Mutations in a minibinder designed against the Arabidopsis thaliana B3 domain-containing protein At1g08985

Target sequence: MDPNMMIVKTLSETDCSHDNKLILPRDKVENIVRSTGVPVPRMGIQVEILDNTNSYWVNLRQSQRGYFIGRGWGELRDARNLKAGDVIKLYWQNTKFIFSM

Starting binder sequence: HLTPAQKARNLARARRRFKEMKRDNRRHLREHKAKNPGDDGAIDRLRRFVEQLAKDTRAYIARLAQ

The predicted pose of the binder on its target:
């Protein structure tokens, strides 16, 4: 397991709000971009998050505040009933994020 | 385990999301290429990523349909 491909996030109130966005640490996302050589377009690119056998397609975008996952995050959050304070992990493997807690 | 109704709902949802994902990624690739002419290596890697994701998603949907 490559620690440079792992994102660990303690969810904030904003991450669990009706804004339906998950804010990601810039340095961790940039490690993944550097490793894959795949740029993130301004309007984003959809990527897969795999939670056990359930796949979610989410839009990964960059903003002035850093990277975030927008469309699709709400589905995973709701399916897992995630709350502020929960710790999640997203491990980039091949072409997708592997979700765990 | 899922009931037959839950499996059907998951499959329909996955098919809908695949159409949306494919459309959006193709559009964003075109926009990125237009704004970054001459960055052929990065554009090629992005194209290959989009194509691989579509391939993997089709396989996932096929497994759901079994």
């Amino acid at each position: 397991m490559d620690p440079n491909m792992m994102i660990v996030k303690t969810l904030s109130e904003t991450d669990c709000s009706h804004d339906n966005k998950l804010i990601l640490p810039r340095d961790k996302v940039e490690n993944i971009v550097r490793s894959t050589g795949v740029p993130v377009p301004r309007m984003g690119i959809q990527v897969e998050i795999l939670d056990n056998t359930n796949s979610y397609w989410v839009n990964l975008r960059q903003s002035q505040r850093g990277y975030f996952i927008g469309r699709g995050w709400g589905e995973l959050r709701d399916a897992r009933n995630l709350k502020a304070g929960d710790v999640i992990k997203l491990y980039w493997q091949n072409t997708k994020f592997i979700f765990s807690m | 385990h899922l009931t037959p109704a839950q499996k059907a709902r998951n499959l329909a949802r996955a098919r809908r999301r695949f159409k949306e994902m494919k459309r959006d990624n193709r559009r964003h690739l075109r926009e990125h290429k237009a704004k970054n002419p001459g960055d052929d290596g990065a554009i090629d890697r992005l194209r290959r990523f989009v194509e691989q994701l579509a391939k993997d998603t089709r396989a996932y949907i096929a497994r759901l349909a079994q």

The site spans target loop residues V38, P39, P41 and T95 and target strand residues including I45, Q46, W57 and R71. The 66-residue binder meets it with two helices: the first includes positions 13 to 35, the second positions 42 to 60. All structures and binding effects are computed from modelled interfaces, not measured. Each design is compared with the parent sequence, the best so far, and residues belong to the binder unless assigned to the target.

Design 1 changes E to L at position 20, which grazes target Q46, and H to F at position 32, which rests on target P39 and P41. The calculation strongly disfavors it. L20 has no stable partner, F32 keeps only target P39, and R13 and R17 lose their salt bridges to target E75. Those losses may matter, but neither mutation is isolated.

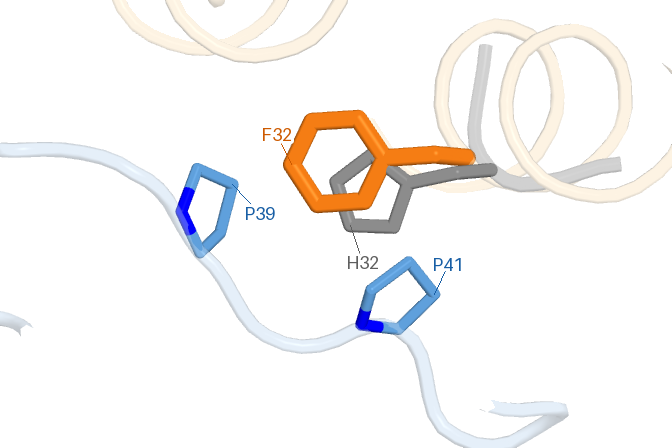
H to F at position 32 beside target P39 and P41, with the old side chain gray, the new one orange and target residues blue. In every panel, a dashed line is a polar contact in that particular model; the description keeps to bonds found in a majority of the models.

Design 2 changes H to I at position 32, the residue lying against target P39 and P41. It is strongly disfavored. The binder cannot be placed reliably, so one can only speculate that a flat ring suits these prolines better than a branched chain.

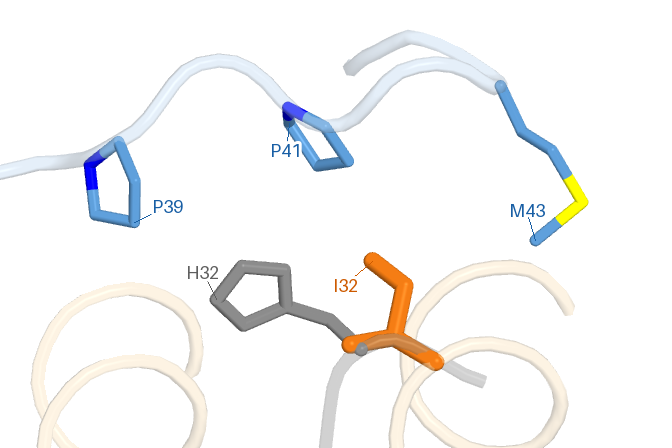
H to I at position 32, with target P39, P41 and M43.

Design 3 combines E to I at position 31, which brushes target M43, with L to T at position 53, which skims target Q46, V47, E48 and W57. The calculation disfavors the pair. I31 still brushes target M43, while T53 only grazes target Q46 and T95. A smaller, polar residue may cover this strand less well.

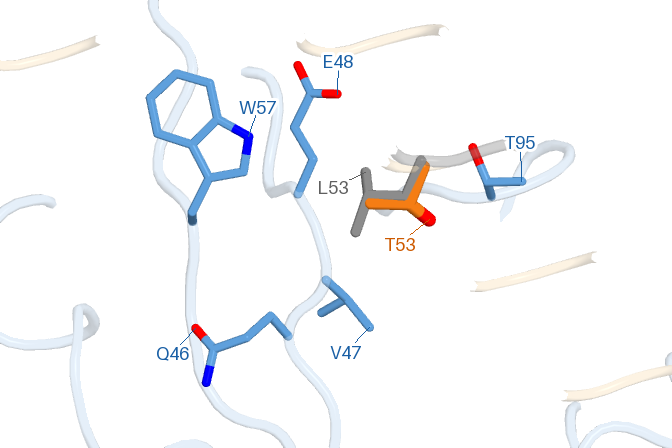
L to T at position 53, with target Q46, W57 and T95.

Design 4 changes R to K at position 45, which hydrogen-bonds to the target G37 backbone, and Y to F at position 60, which covers target S55 and W57. It is heavily disfavored. F60 keeps those partners, whereas K45 still touches target G37 but loses the hydrogen bond, a possible source of the penalty.

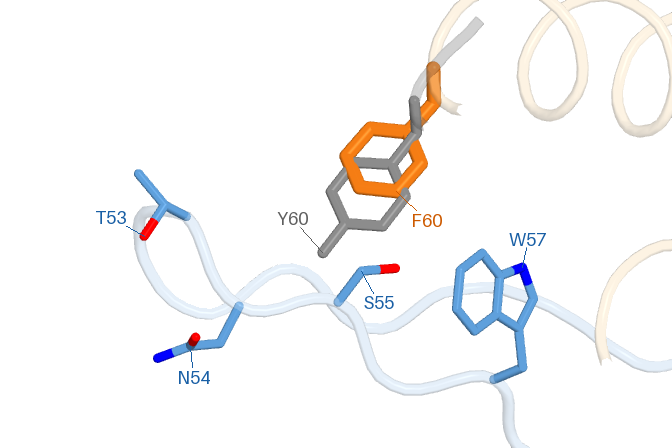
Y to F at position 60, with target S55 and W57.

Design 5 changes N to Q at position 25, which contacts target I45 and Q46, and L to I at position 53, loosely touching target Q46 to E48 and W57. The calculation is essentially indifferent. Q25 preserves a hydrogen bond to the target Q46 backbone, and I53 settles against target W57. Losses elsewhere, including the R13 salt bridge, may offset the added packing.

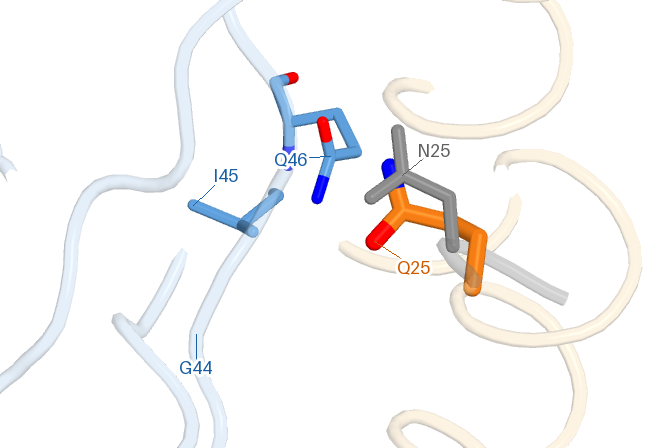
N to Q at position 25, with target G44, I45 and Q46.

Design 6 pairs H to F at position 32, on target P39 and P41, with T to Y at position 57, which touches and hydrogen-bonds to target W57. It is favored by the calculation and becomes the parent sequence. F32 lies against target P39 and Y57 against target W57. R17 gains a backbone hydrogen bond to target Q46 and L53 reaches target I45, although N25 loses its hold on both. Broader aromatic packing may help, but the credit cannot be divided.

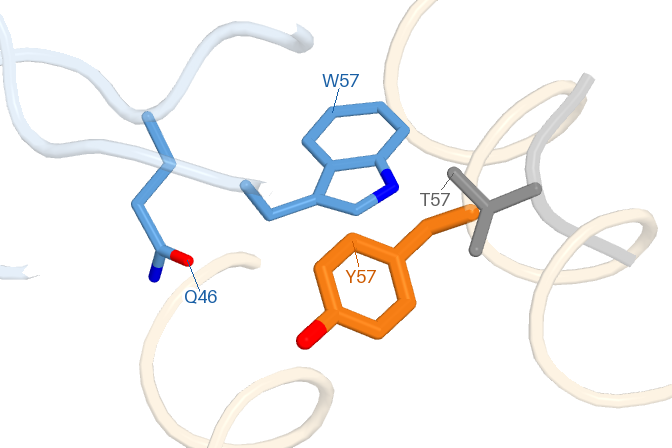
T to Y at position 57, with target Q46 and W57.

Design 7 changes E to Y at position 20, now salt-bridged to target R71, and Y to S at position 57, against target W57. The calculation disfavors it by a wide margin. Y20 touches and hydrogen-bonds to target R71, and S57 still meets target W57. These are probably poor substitutes for a charge pair and a large ring.

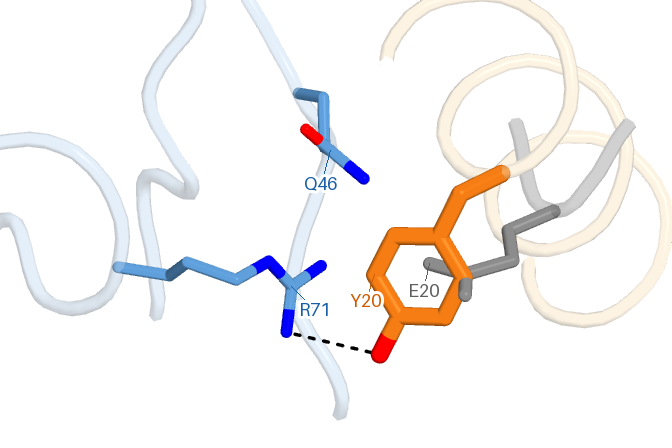
E to Y at position 20, with target Q46 and R71.

Design 8 changes R to K at position 13, salt-bridged to target E75, and A to Y at position 14, which now lacks a stable target contact. It is slightly favored, and both mutations are carried forward. K13 only grazes target E75, and Y14 finds no lasting partner. The benefit may be indirect: Y57 gains a hydrogen bond to target Q46, though D56 loses its bond to target T95.

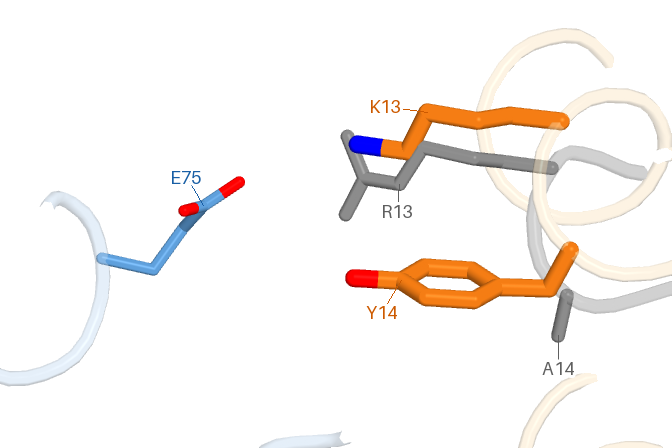
R to K at position 13 and A to Y at position 14, with target E75.

Design 9 changes H to Q at position 28, resting on target P41, and R to Q at position 45, now just brushing target T36. The calculation disfavors it. Q28 and Q45 hydrogen-bond to the backbones of target P39 and T36, respectively. These bonds may not repay the cost of stripping water from the amides.

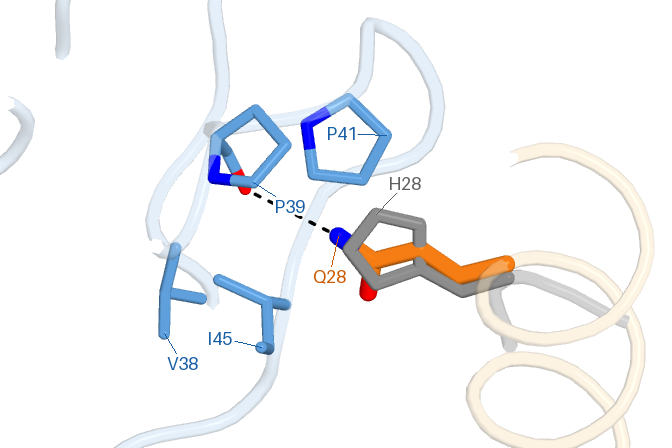
H to Q at position 28, with target P39, P41 and I45.

Design 10 combines H to F at position 28, on target P41, with L to Q at position 53, on target I45. It is strongly disfavored. F28 spreads over target P41, M43, G44 and I45, while Q53 trades its former partner for target W57 and a hydrogen bond to the target Q46 backbone. R17 loses its own bond to that residue. A polar group at position 53 may disrupt hydrophobic packing.

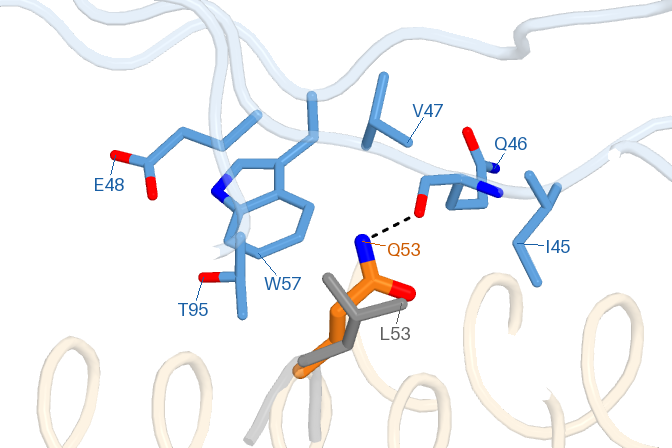
L to Q at position 53, with target I45, Q46 and W57.

Design 11 changes D to R at position 56, which touches target W57 and sits near the like charge of target E48. The calculation strongly disfavors the reversal. R56 forms a salt bridge with target E48 but presses against the positive target K96, and M21 loses target W57. Repulsion and disturbed packing plausibly outweigh the new bridge.

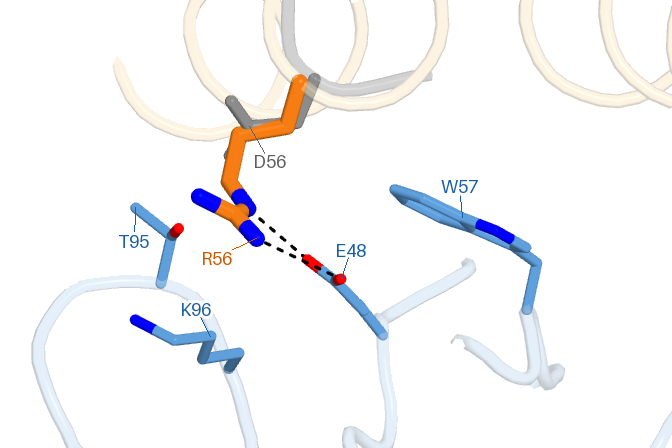
D to R at position 56, with target E48, W57 and K96.

Design 12 changes only H to F at position 28, where histidine touches target P41. The mutation is favored and joins the parent sequence. F28 covers target P39, P41 and I45, a nonpolar patch that likely suits a phenyl ring. This points to Q53, alone or in combination, as the liability in design 10.

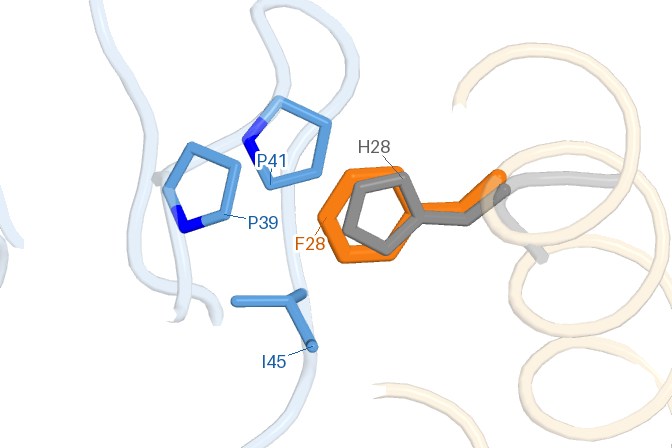
H to F at position 28, with target P39, P41 and I45.

Design 13 changes A to K at position 34, which has no persistent target contact. It is neither favored nor disfavored, and is not kept. K34 also finds no partner, presumably because it lies outside the interface.

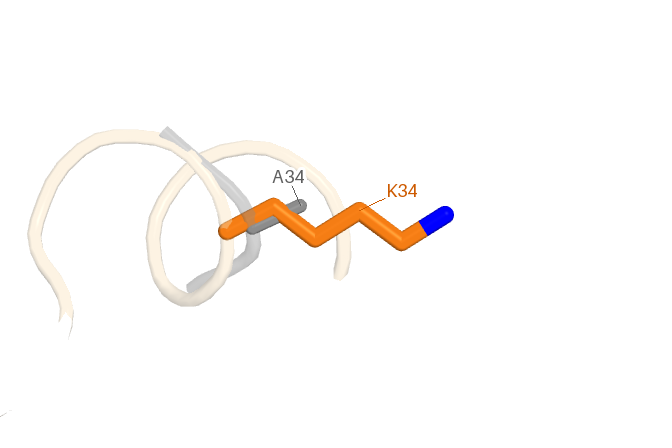
A to K at position 34, with no target residue near enough to draw.

Design 14 changes R to Q at position 17, which contacts target Q46 and R71, and Y to K at position 60, on target S55 and W57. It is heavily disfavored by the calculation. The binder shifts, with Q17 meeting target W57 and K60 forming a salt bridge to target E48. The cost may come from losing the Y60 ring and the E20 bridge to target R71.

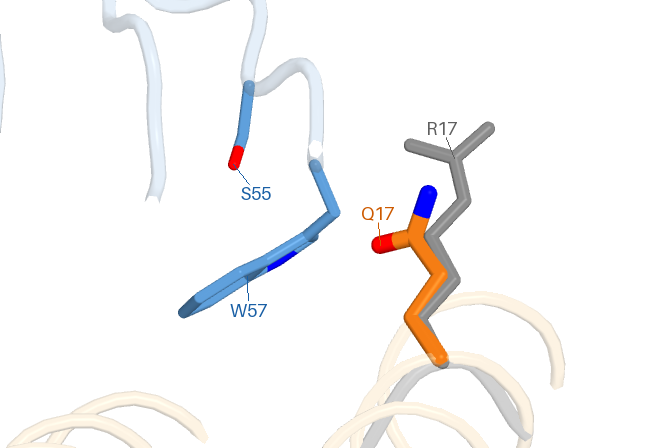
R to Q at position 17, with target S55 and W57 and the old binder overlaid on the new pose.

Design 15 changes M to W at position 21 and Y to W at position 57, where both old residues contact target Q46 and W57. The calculation strongly disfavors it. W21 hydrogen-bonds to the target Q46 backbone, while binder W57 retains tyrosine's packing partners without its hydrogen bond. F28 and L53 both lose target I45, suggesting that the added bulk pries them away.

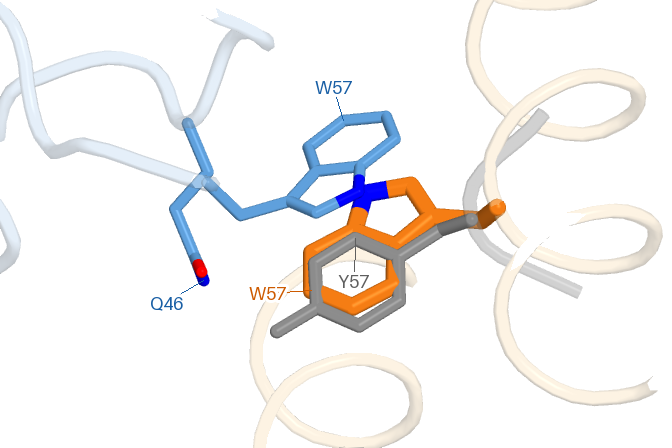
Y to W at binder position 57, with target Q46 and W57.

Design 16 changes N to Y at position 25, which grazes target I45, and L to I at position 53, which sits firmly against it. The pair is disfavored. Y25 contacts target I45 and hydrogen-bonds to the target Q46 backbone, but I53 moves to target W57 and F49 loses target I45. The second helix may therefore be less well seated.

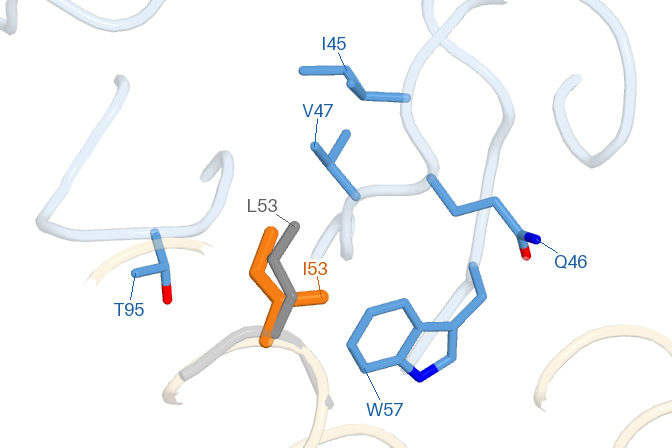
L to I at position 53, with target I45, Q46 and W57.

Design 17 changes only Y to F at position 60, over target S55 and W57. The calculation shows no clear preference, and Y60 stays. F60 makes the same contacts, so the hydroxyl appears dispensable. This casts suspicion on K45 in design 4, although the parent sequence there differs.

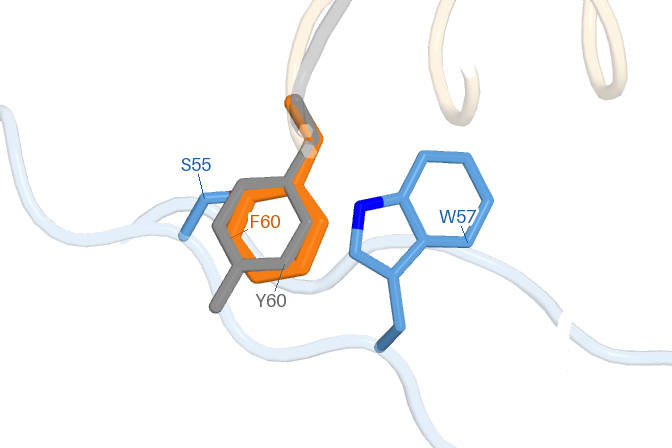
Y to F at position 60, beside target S55 and W57.

Design 18 combines R to L at position 27, which brushes target M43, with Y to L at position 60, on target S55 and W57. It is disfavored. L27 has no stable partner, L60 scarcely reaches target W57, and Y57 loses its hydrogen bond to target Q46. Leucine may be too short to replace the ring.

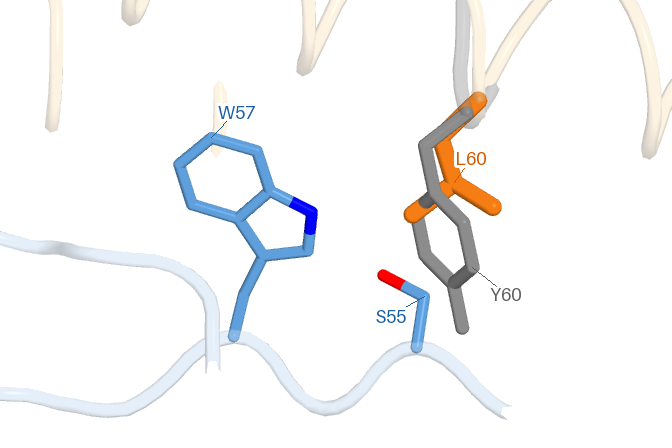
Y to L at position 60, with target S55 and W57.

Design 19 changes M to P at position 21, against target Q46 and W57, and F to L at position 28, against target P39, P41 and I45. The calculation disfavors it. The binder shifts, and although P21 keeps the same partners, L28 leaves the prolines to contact target M43, G44 and I45. Helix distortion by P21 and loss of the phenyl ring could both contribute.

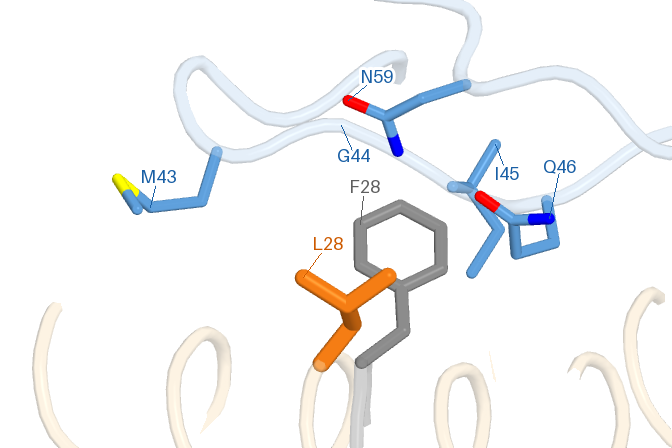
F to L at position 28, with target M43, G44 and I45 and the old binder overlaid on the new pose.

The best overall is design 12, which is strongly favored over the start and has a confidently predicted interface. It carries the new residues K13, Y14, F28, F32 and Y57.

Final binder sequence: HLTPAQKARNLAKYRRRFKEMKRDNRRFLREFKAKNPGDDGAIDRLRRFVEQLAKDYRAYIARLAQ

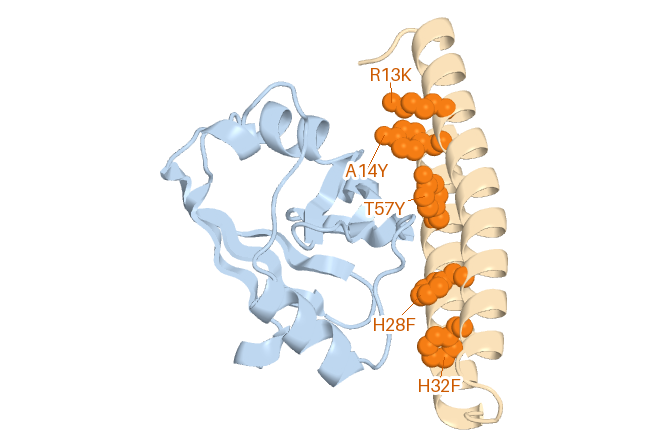
The final complex, with the target pale blue, the binder pale orange and side chains that differ from the start as orange spheres.

The predictions favor aromatic and hydrophobic cover of two target regions. Around target V38, P39, P41 and I45, this comes from F28, F32, L53 and the never-mutated F49, with only the benefit of F28 shown in isolation. Around target Q46 and W57, it comes from flexible M21, a hydrogen-bonding tyrosine at position 57, and tyrosine or phenylalanine at position 60. R17 adds a backbone hydrogen bond to target Q46, and acidic E20 pairs with target R71.

The predictions disfavor isoleucine at position 32 and arginine at position 56. Paired mutations argue, less certainly, against polar residues at position 53, proline at 21, tryptophans at 21 and 57, and removing the rings at 28, 57 or 60. A new hydrogen bond or salt bridge is not enough to improve predicted binding, particularly when existing packing is lost.